Reading the mutations of a minibinder against SCAN domain-containing protein 3

Target, SCAN domain-containing protein 3 from Nosematidae (possibly one domain of it): MVNGCEICQSRRALVTSPIIRPIIAIHQRERYIVDLVDFRYYSDVNGGFKWMLVMVDFFSKYMWTVPLKEKSASAVVPAIRTIFMTFGPSFLLHSDNGREFCNELMTLMLDEFQVRHVKDRARSP

Starting minibinder, 66 residues: SIEEIFERFHEEASRLISEAVERARRGEDIEEVERELMRRLKELIKRYFPNFLILLNPDIEVFVLQ

Folding the sequences together gives this model.
Amino acid sequence: MVNGCEICQSRRALVTSPIIRPIIAIHQRERYIVDLVDFRYYSDVNGGFKWMLVMVDFFSKYMWTVPLKEKSASAVVPAIRTIFMTFGPSFLLHSDNGREFCNELMTLMLDEFQVRHVKDRARSP
Amino acid sequence: SIEEIFERFHEEASRLISEAVERARRGEDIEEVERELMRRLKELIKRYFPNFLILLNPDIEVFVLQ
């Protein structure tokens, strides 16, 4: 068993790269944007679902929708995580600064996938 | 039908996204373009699905993609 730090670090970086498609679009999965749509008024007719998460891969034009029962980190973070696990994470996630996107659960999950979080500002001078 | 509604929605959503991508490629501030795109997509969703959610499958079901 080898116990060298430099070998372990190099091996770790290389081993995480199983199959690479060289033709992967340069801009694919570069940027995702995400927000929620409010359907609270219709929750009773929609089986208790109150929100719809919308996420878009900006350059590839893929779009995901996920119905949610609450506007919370505990609902939003697992939904985004599932998209990341199924279709791949982006390098950057752009959201507004709502608490459902700006919280410790989101930070930990985005760090797990090495995703940079860009949050809207009200405006810029 | 519901399928026709989804097809029209996806066509319009794809067009909105394509227009936004073109604006960003022409040099507009990409974060501003993305914010405006999301605003328009949310309006589009409300227009096509004003009081309707997809309740057939609780999984994360990604609707039509290119």
């Amino acid at each position: 068993m080898v116990n060298g730090c430099e070998i372990c670090q190099s091996r770790r970086a290389l081993v995480t790269s199983p199959i690479i498609r060289p033709i992967i679009a340069i801009h694919q999965r570069e940027r995702y944007i995400v927000d929620l749509v409010d359907f609270r008024y219709y929750s009773d007719v929609n089986g208790g679902f109150k929100w719809m998460l919308v996420m878009v891969d900006f350059f590839s034009k893929y779009m995901w929708t996920v119905p949610l029962k609450e506007k919370s980190a505990s609902a939003v973070v697992p939904a985004i995580r599932t998209i990341f696990m199924t279709f791949g994470p982006s390098f950057l996630l752009h959201s507004d600064n709502g608490r459902e996107f700006c919280n410790e659960l989101m930070t930990l999950m985005l760090d797990e996938f090495q995703v940079r979080h860009v949050k809207d500002r009200a405006r810029s001078p | 039908s519901i399928e026709e509604i989804f097809e029209r929605f996806h066509e319009e959503a794809s067009r909105l996204i394509s227009e936004a991508v073109e604006r960003a490629r022409r040099g507009e501030d990409i974060e501003e373009v993305e914010r405006e795109l999301m605003r328009r997509l949310k309006e589009l969703i409300k227009r096509y699905f004003p009081n309707f959610l997809i309740l057939l499958n609780p999984d994360i079901e990604v609707f039509v993609l290119q």

The site lies mostly across the target's strands and loops. It offers hydrophobic side chains, including Ile33, Phe39, Val54, Phe58 and Met63, alongside charged ones such as Arg31, Asp35 and Lys61. The binder meets it with three helices and a short strand.

None of these binders was made or tested; all structures and binding effects are computed. Each variant is built on, and compared with, the best design so far, called the working design.

1. Problem: Should you prioritize V21Q with E61V when choosing binders to make? Solution: Yes, predicted binding rises. In the binder's first helix, Val21 rests against target Phe58 and Phe59; Gln21 still touches Phe58 and hydrogen-bonds to the backbone of both. In the binder's strand, Glu61 only grazes target Thr65, whereas Val61 pairs with it backbone to backbone, in keeping with valine's preference for strands. Either mutation could explain the gain, and both enter the working design.

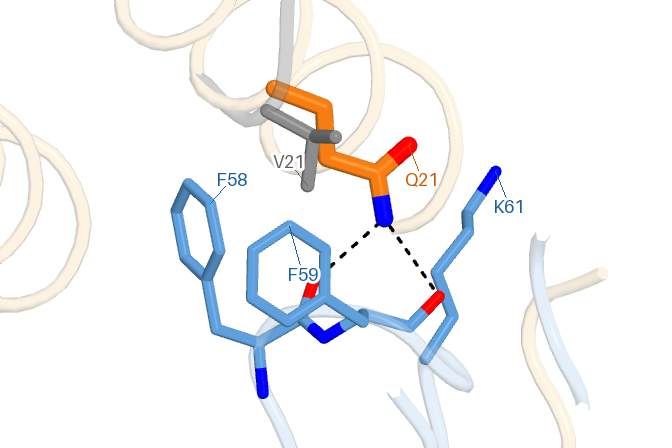
V21Q beside target Phe58, Phe59 and Lys61, with the old side chain gray, the new one orange and target residues blue. Only one of the repeated predictions is pictured each time, with dashes for its possible hydrogen bonds; some don't hold up in repeat predictions, and the text doesn't count them.

2. Problem: Does the E31R variant bind more tightly than the working design? Solution: No, it is predicted to bind about as tightly. In the second helix, glutamate and arginine both lie against target His94 and Val118, suggesting that this contact cares little about charge. The binder keeps Glu31.

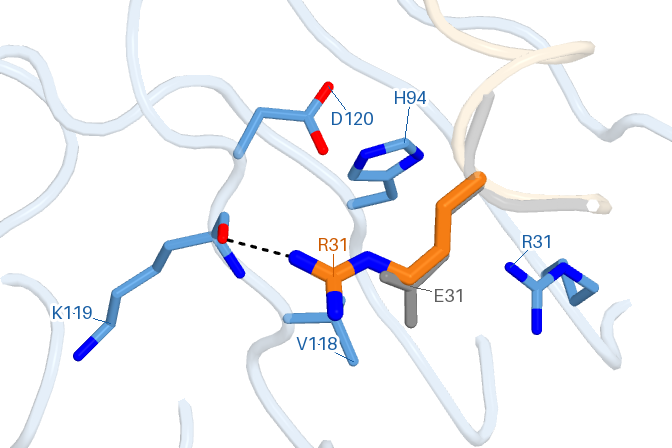
E31R with target Arg31, His94, Val118 and Asp120.

3. Problem: Is binding preserved, improved or reduced following S18D? Solution: Preserved, by prediction. This first-helix position trades a hydrogen bond to target Lys61 for a salt bridge, while binder Ser14 loses a backbone hydrogen bond with the same lysine. The two changes may cancel, and Ser18 stays.

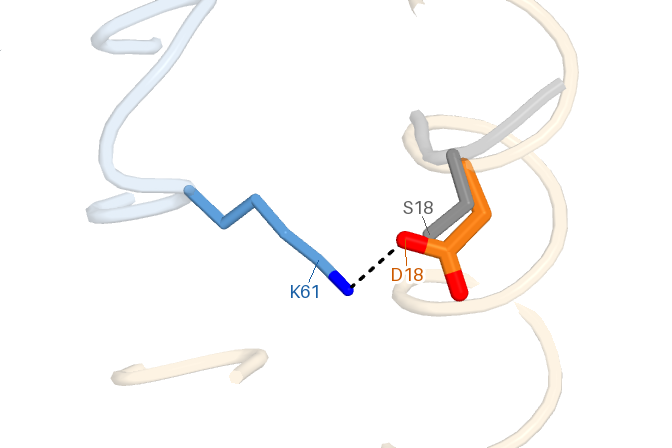
S18D next to target Lys61.

4. Problem: Would F52W with L65M compromise the binder's hold? Solution: Unlikely; the modelled hold stays about the same. In the third helix, Phe52 has a backbone hydrogen bond with target Asn46, while Trp52 nestles among target Phe39, Asn46, Phe49, Trp51, Met52 and Pro67. Near the binder's end, Met65 still touches target Lys61 but gives up Leu65's backbone bonds to it and its contact with target Met63. A gain may be offsetting a loss. Neither mutation is kept.

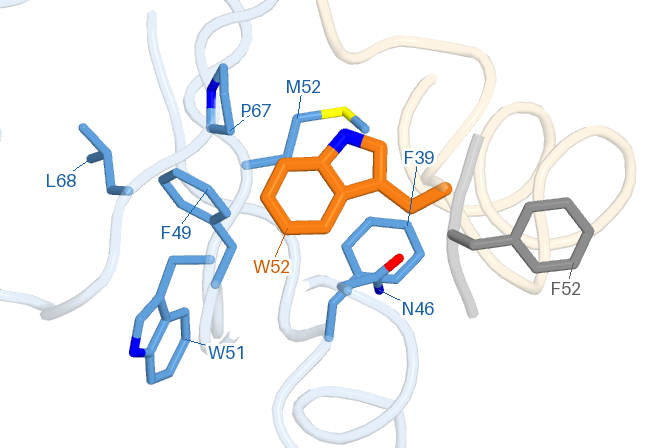
F52W among target Phe39, Asn46, Phe49, Trp51, Met52 and Pro67.

5. Problem: Is binding lower or higher after F9L with F52Y? Solution: Lower, in the prediction. Phe9 in the first helix reaches target Met63, but the smaller leucine finds no lasting contact. Binder Tyr52 also disengages, losing the backbone bond with target Asn46. Elsewhere, binder Phe49 picks up target Phe39 and binder Ile60 leaves target Trp64. Either mutation could be responsible, and both are dropped.

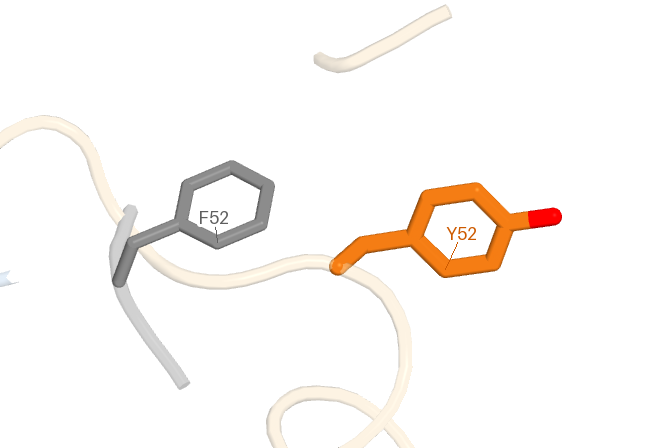
F52Y, with the old binder laid onto the new pose and no target residue close enough to draw.

6. Problem: Does S14G with I17L deserve priority? Solution: Not particularly; computed binding is essentially unchanged. In the first helix, Leu17 extends Ile17's contact with target Lys61 to Val56 and Phe58, but Gly14 loses Ser14's hydrogen bonds to that lysine. Broader packing may be paying for lost polar contacts. The working design stays as it is.

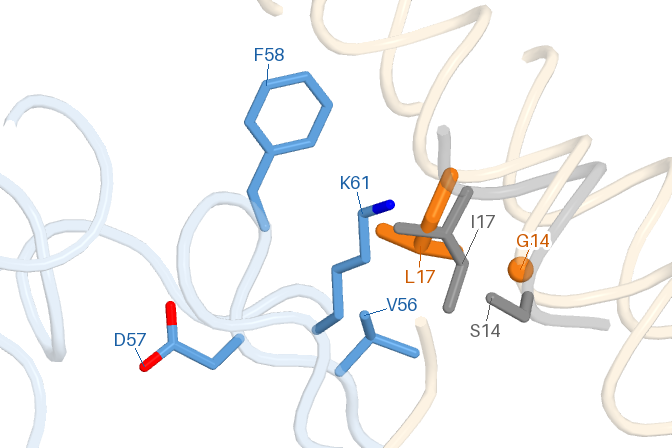
I17L and S14G near target Val56, Asp57, Phe58 and Lys61.

7. Problem: Does the variant with Q21V and N51P bind more tightly? Solution: No, it is predicted to bind less tightly. Restoring valine removes the hydrogen bonds to the backbone of target Phe58 and Phe59, and binder Ser14 loses its bonds to target Lys61. In a binder loop, Pro51 touches target Tyr42 where Asn51 touched Val45. Together with the first variant, this suggests that Gln21 is useful, though neither comparison isolates it. Both mutations are discarded.

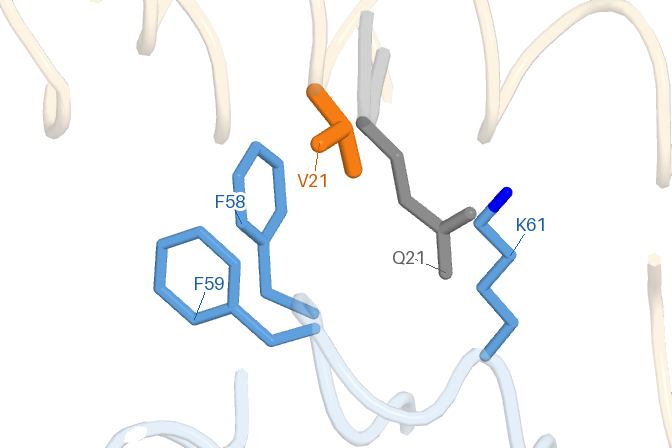
Q21V beside target Phe58, Phe59 and Lys61.

8. Problem: Do L37M and F63I preserve, improve or reduce binding? Solution: They preserve predicted binding. In the second helix, Met37 retains target Phe58 but loses Ile33. In the strand, Ile63 keeps both the backbone pairing and the packing that Phe63 has with target Met63, which binder Leu41 now touches too. An aromatic ring seems dispensable at binder position 63. Neither mutation is adopted.

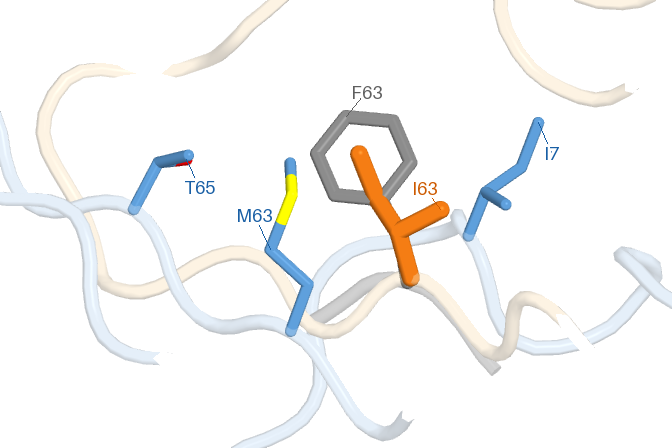
F63I with target Ile7, Met63 and Thr65.

9. Problem: Would L41Y with L56M compromise the hold? Solution: Yes, the predicted hold weakens. Leu41 in the second helix only brushes target Val56, whereas tyrosine presses on Val54, Val56 and Met63. However, the binder shifts, and its Ile60 loses target Trp64, Val66 and Thr82. Binder position 56 has no stable contact either way, so the bulky ring is the likelier cause, perhaps by levering the binder out of place. The variant is set aside.

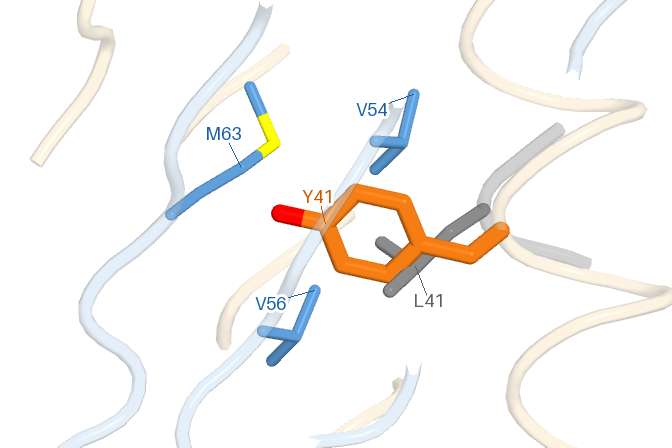
L41Y against target Val54, Val56 and Met63.

10. Problem: Is binding lower or higher after F52K, L55E and V64N? Solution: Neither; it is computed to be essentially the same. In the third helix, Lys52 loses the backbone bond with target Asn46 and merely skims the surface, while position 55 remains without a steady partner. In the strand, Asn64 keeps valine's contact with target Tyr62, adds a hydrogen bond to it and reaches target Val15. These effects may balance, and the working design is unchanged.

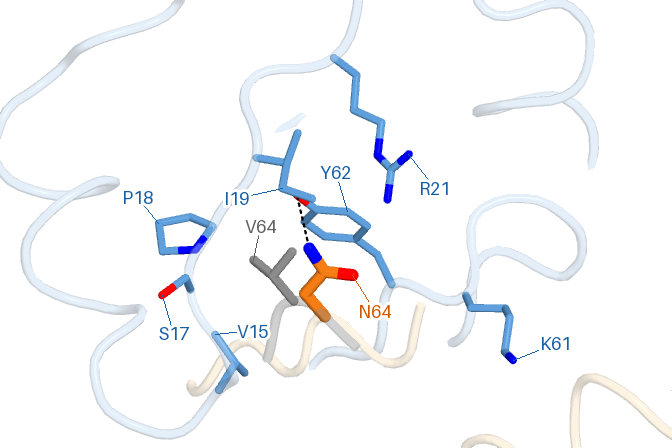
V64N with nearby target residues, including Val15, Lys61 and Tyr62.

11. Problem: Should you prioritize I45M, F52Y and L55A together? Solution: No, predicted binding falls. In the second helix, Met45 keeps target Met52 and Val54 but exchanges Phe39 for Met63 and Thr65. Binder Ala55 hardly reaches target Val45 and Asn46, and Tyr52 again loses its bond with Asn46. Both variants containing F52Y fare worse, which makes tyrosine a suspect, although Lys52 lost that bond without a net penalty. None of the three is kept.

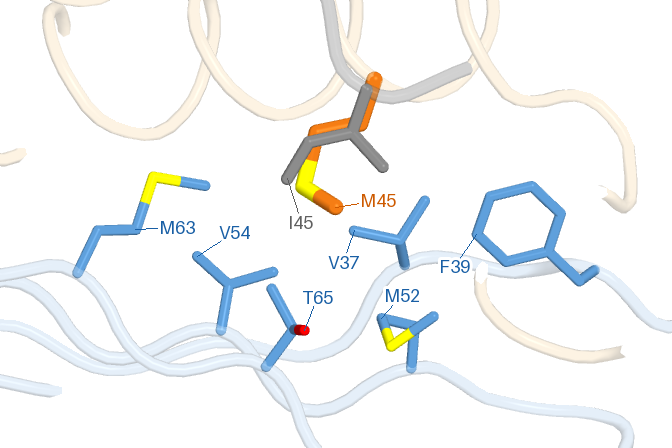
I45M among target Phe39, Met52, Val54, Met63 and Thr65.

12. Problem: Does the variant with M38Y and N51I bind more tightly? Solution: No, predicted binding is far weaker, and the binder cannot be placed reliably. In the working design, Met38 of the second helix fits against target Ile33, Val34, Asp35 and Val54, while binder Asn51 touches target Val45. A rigid ring may not fit where flexible methionine does, but there are no trustworthy new contacts to confirm this or to clear N51I. Both are dropped.

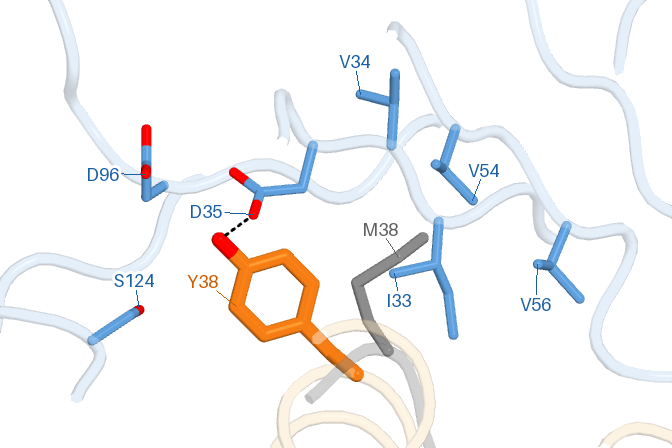
M38Y with target residues including Ile33, Val34, Asp35 and Val54.

13. Problem: Is binding preserved, improved or reduced following I30K, L41K and L65F? Solution: Greatly reduced in the prediction, with no dependable placement of the binder. Beforehand, binder Ile30 lies on target Arg31 and Phe58, Leu41 sits near target Val56, and Leu65 engages target Lys61 and Met63. Putting lysines beside hydrophobic surface is plausibly costly, since burying a charge strips away its water, though the larger Phe65 may also contribute. The variant is discarded.

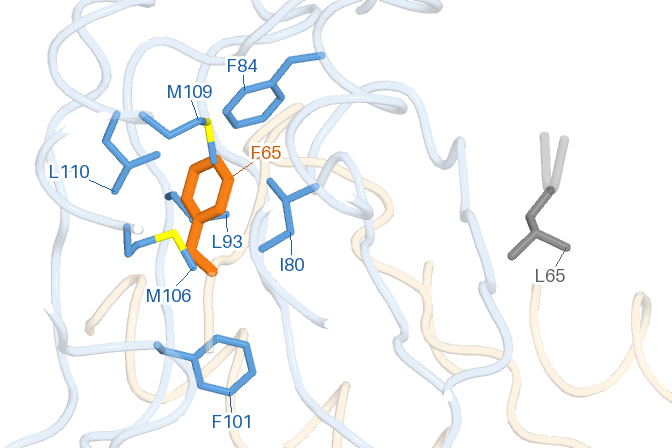
L65F, with the variant laid onto the earlier design's pose, near target residues including Ile80, Phe84, Leu93 and Phe101.

14. Problem: Would I30V with R35Q loosen the hold? Solution: Unlikely; the expected hold is about the same. In the second helix, the shorter Val30 keeps target Arg31 but loses Phe58, and Gln35 replaces a salt bridge to target Asp120 with a hydrogen bond. Neither lost interaction appears essential. The binder retains Ile30 and Arg35.

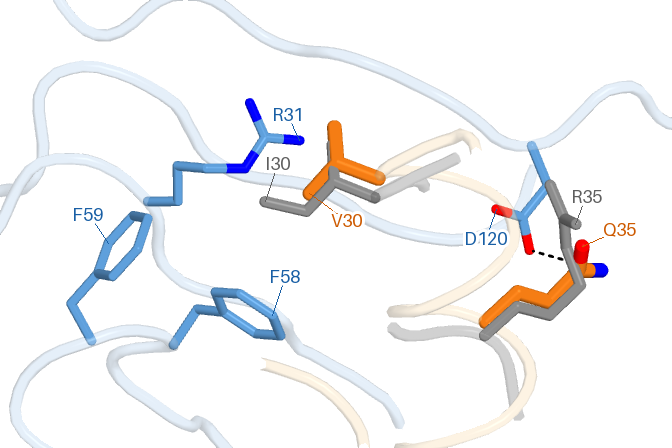
R35Q and I30V with target Arg31, Phe58, Phe59 and Asp120.

15. Problem: Is binding lower or higher after I54V, V64N and Q66N? Solution: Higher, by prediction. Binder Asn64 adds a hydrogen bond to target Tyr62. The terminal Asn66 keeps glutamine's bond to the backbone of target Ser60 and also leans on Lys61. Position 54, in the third helix, has no persistent contact before or after. V64N brought no net gain with different companions in variant 10, so it cannot simply take the credit. All three join the working design.

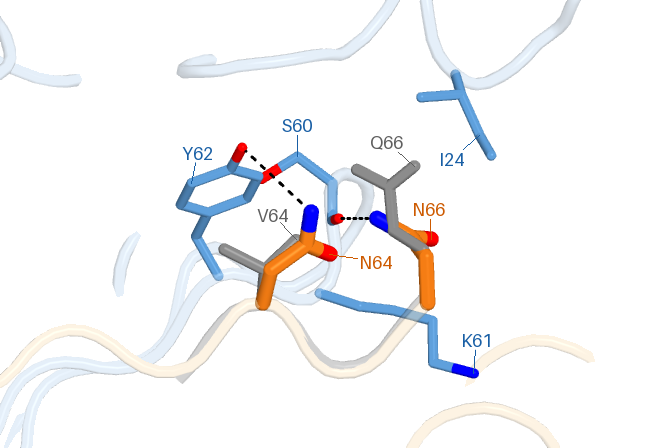
Q66N and V64N beside target Ser60, Lys61 and Tyr62.

16. Problem: Should N57G be a priority? Solution: Yes, predicted binding rises. Asparagine and glycine at this binder loop position both make only glancing contact with target Pro67, so the contacts do not explain the gain. Glycine permits backbone angles that other residues resist and may ease the turn from the third helix toward the strand. The mutation is carried forward.

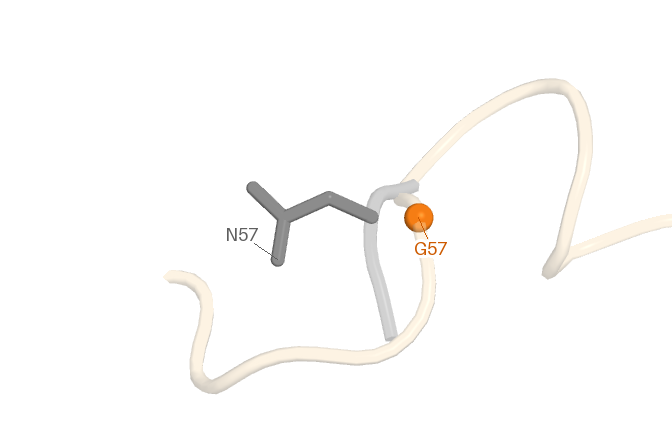
N57G, with no target residue close enough to draw.

17. Problem: Does the variant with E31Q and K42L bind more tightly? Solution: No, about as tightly in the model. In the second helix, Gln31 keeps target His94 and Val118. Leu42 gives up lysine's salt bridge to target Asp35 and its bond to the Leu36 backbone, but adds contact with Val54. Binder Leu41 gains target Met63, while binder Ile45 loses target Phe39. Hydrophobic packing may compensate for the polar losses. Neither mutation is kept.

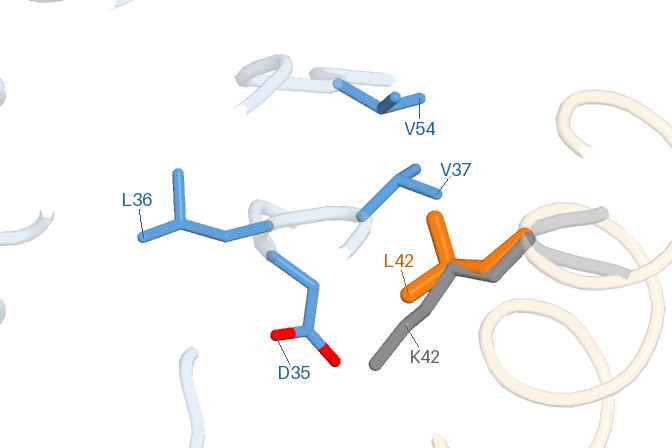
K42L with target Asp35, Leu36, Val37 and Val54.

The best design overall is variant 16, which carries V21Q, I54V, N57G, E61V, V64N and Q66N and is predicted to bind far better than the start.

Final sequence: SIEEIFERFHEEASRLISEAQERARRGEDIEEVERELMRRLKELIKRYFPNFLVLLGPDIVVFNLN

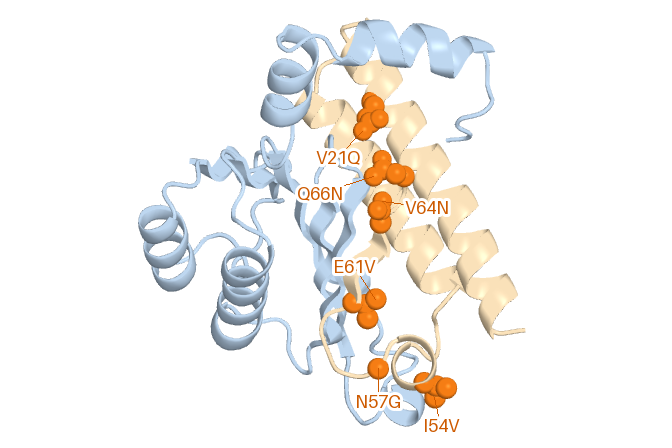
The whole final complex, with the target pale blue, the binder pale orange and side chains that differ from the start as orange spheres.

What does this target want from a binder? The predictions favor a hydrophobic helical face, with binder Ala20, Ala24, Ile30, Val33 and Leu37 around target Phe58, binder Met38 and Ile45 over target Val54, and binder Phe9 on target Met63. They also favor polar partners alongside it, notably an amide at binder position 21 to reach the target's loop backbone. Binder Glu34, Arg35 and Lys42 form salt bridges, although the last two appear replaceable, and binder position 31 accepts either charge or none.

Further along the binder, the favored arrangement has Phe52 in the patch around target Phe39 and Phe49, glycine at 57, and backbone pairing from Val61, Phe63 and Leu65 to target Thr65, Met63 and Lys61. Small amides at binder positions 64 and 66 bond to target Tyr62 and Ser60.

The warnings are less certain, because each comes from combined mutations. In the binder, the predictions disfavor variants with tyrosine at 38, 41 or 52, lysines at 30 and 41, proline or isoleucine at 51, or leucine in place of Phe9. Above all, they favor keeping the existing fit intact over adding contacts that displace it.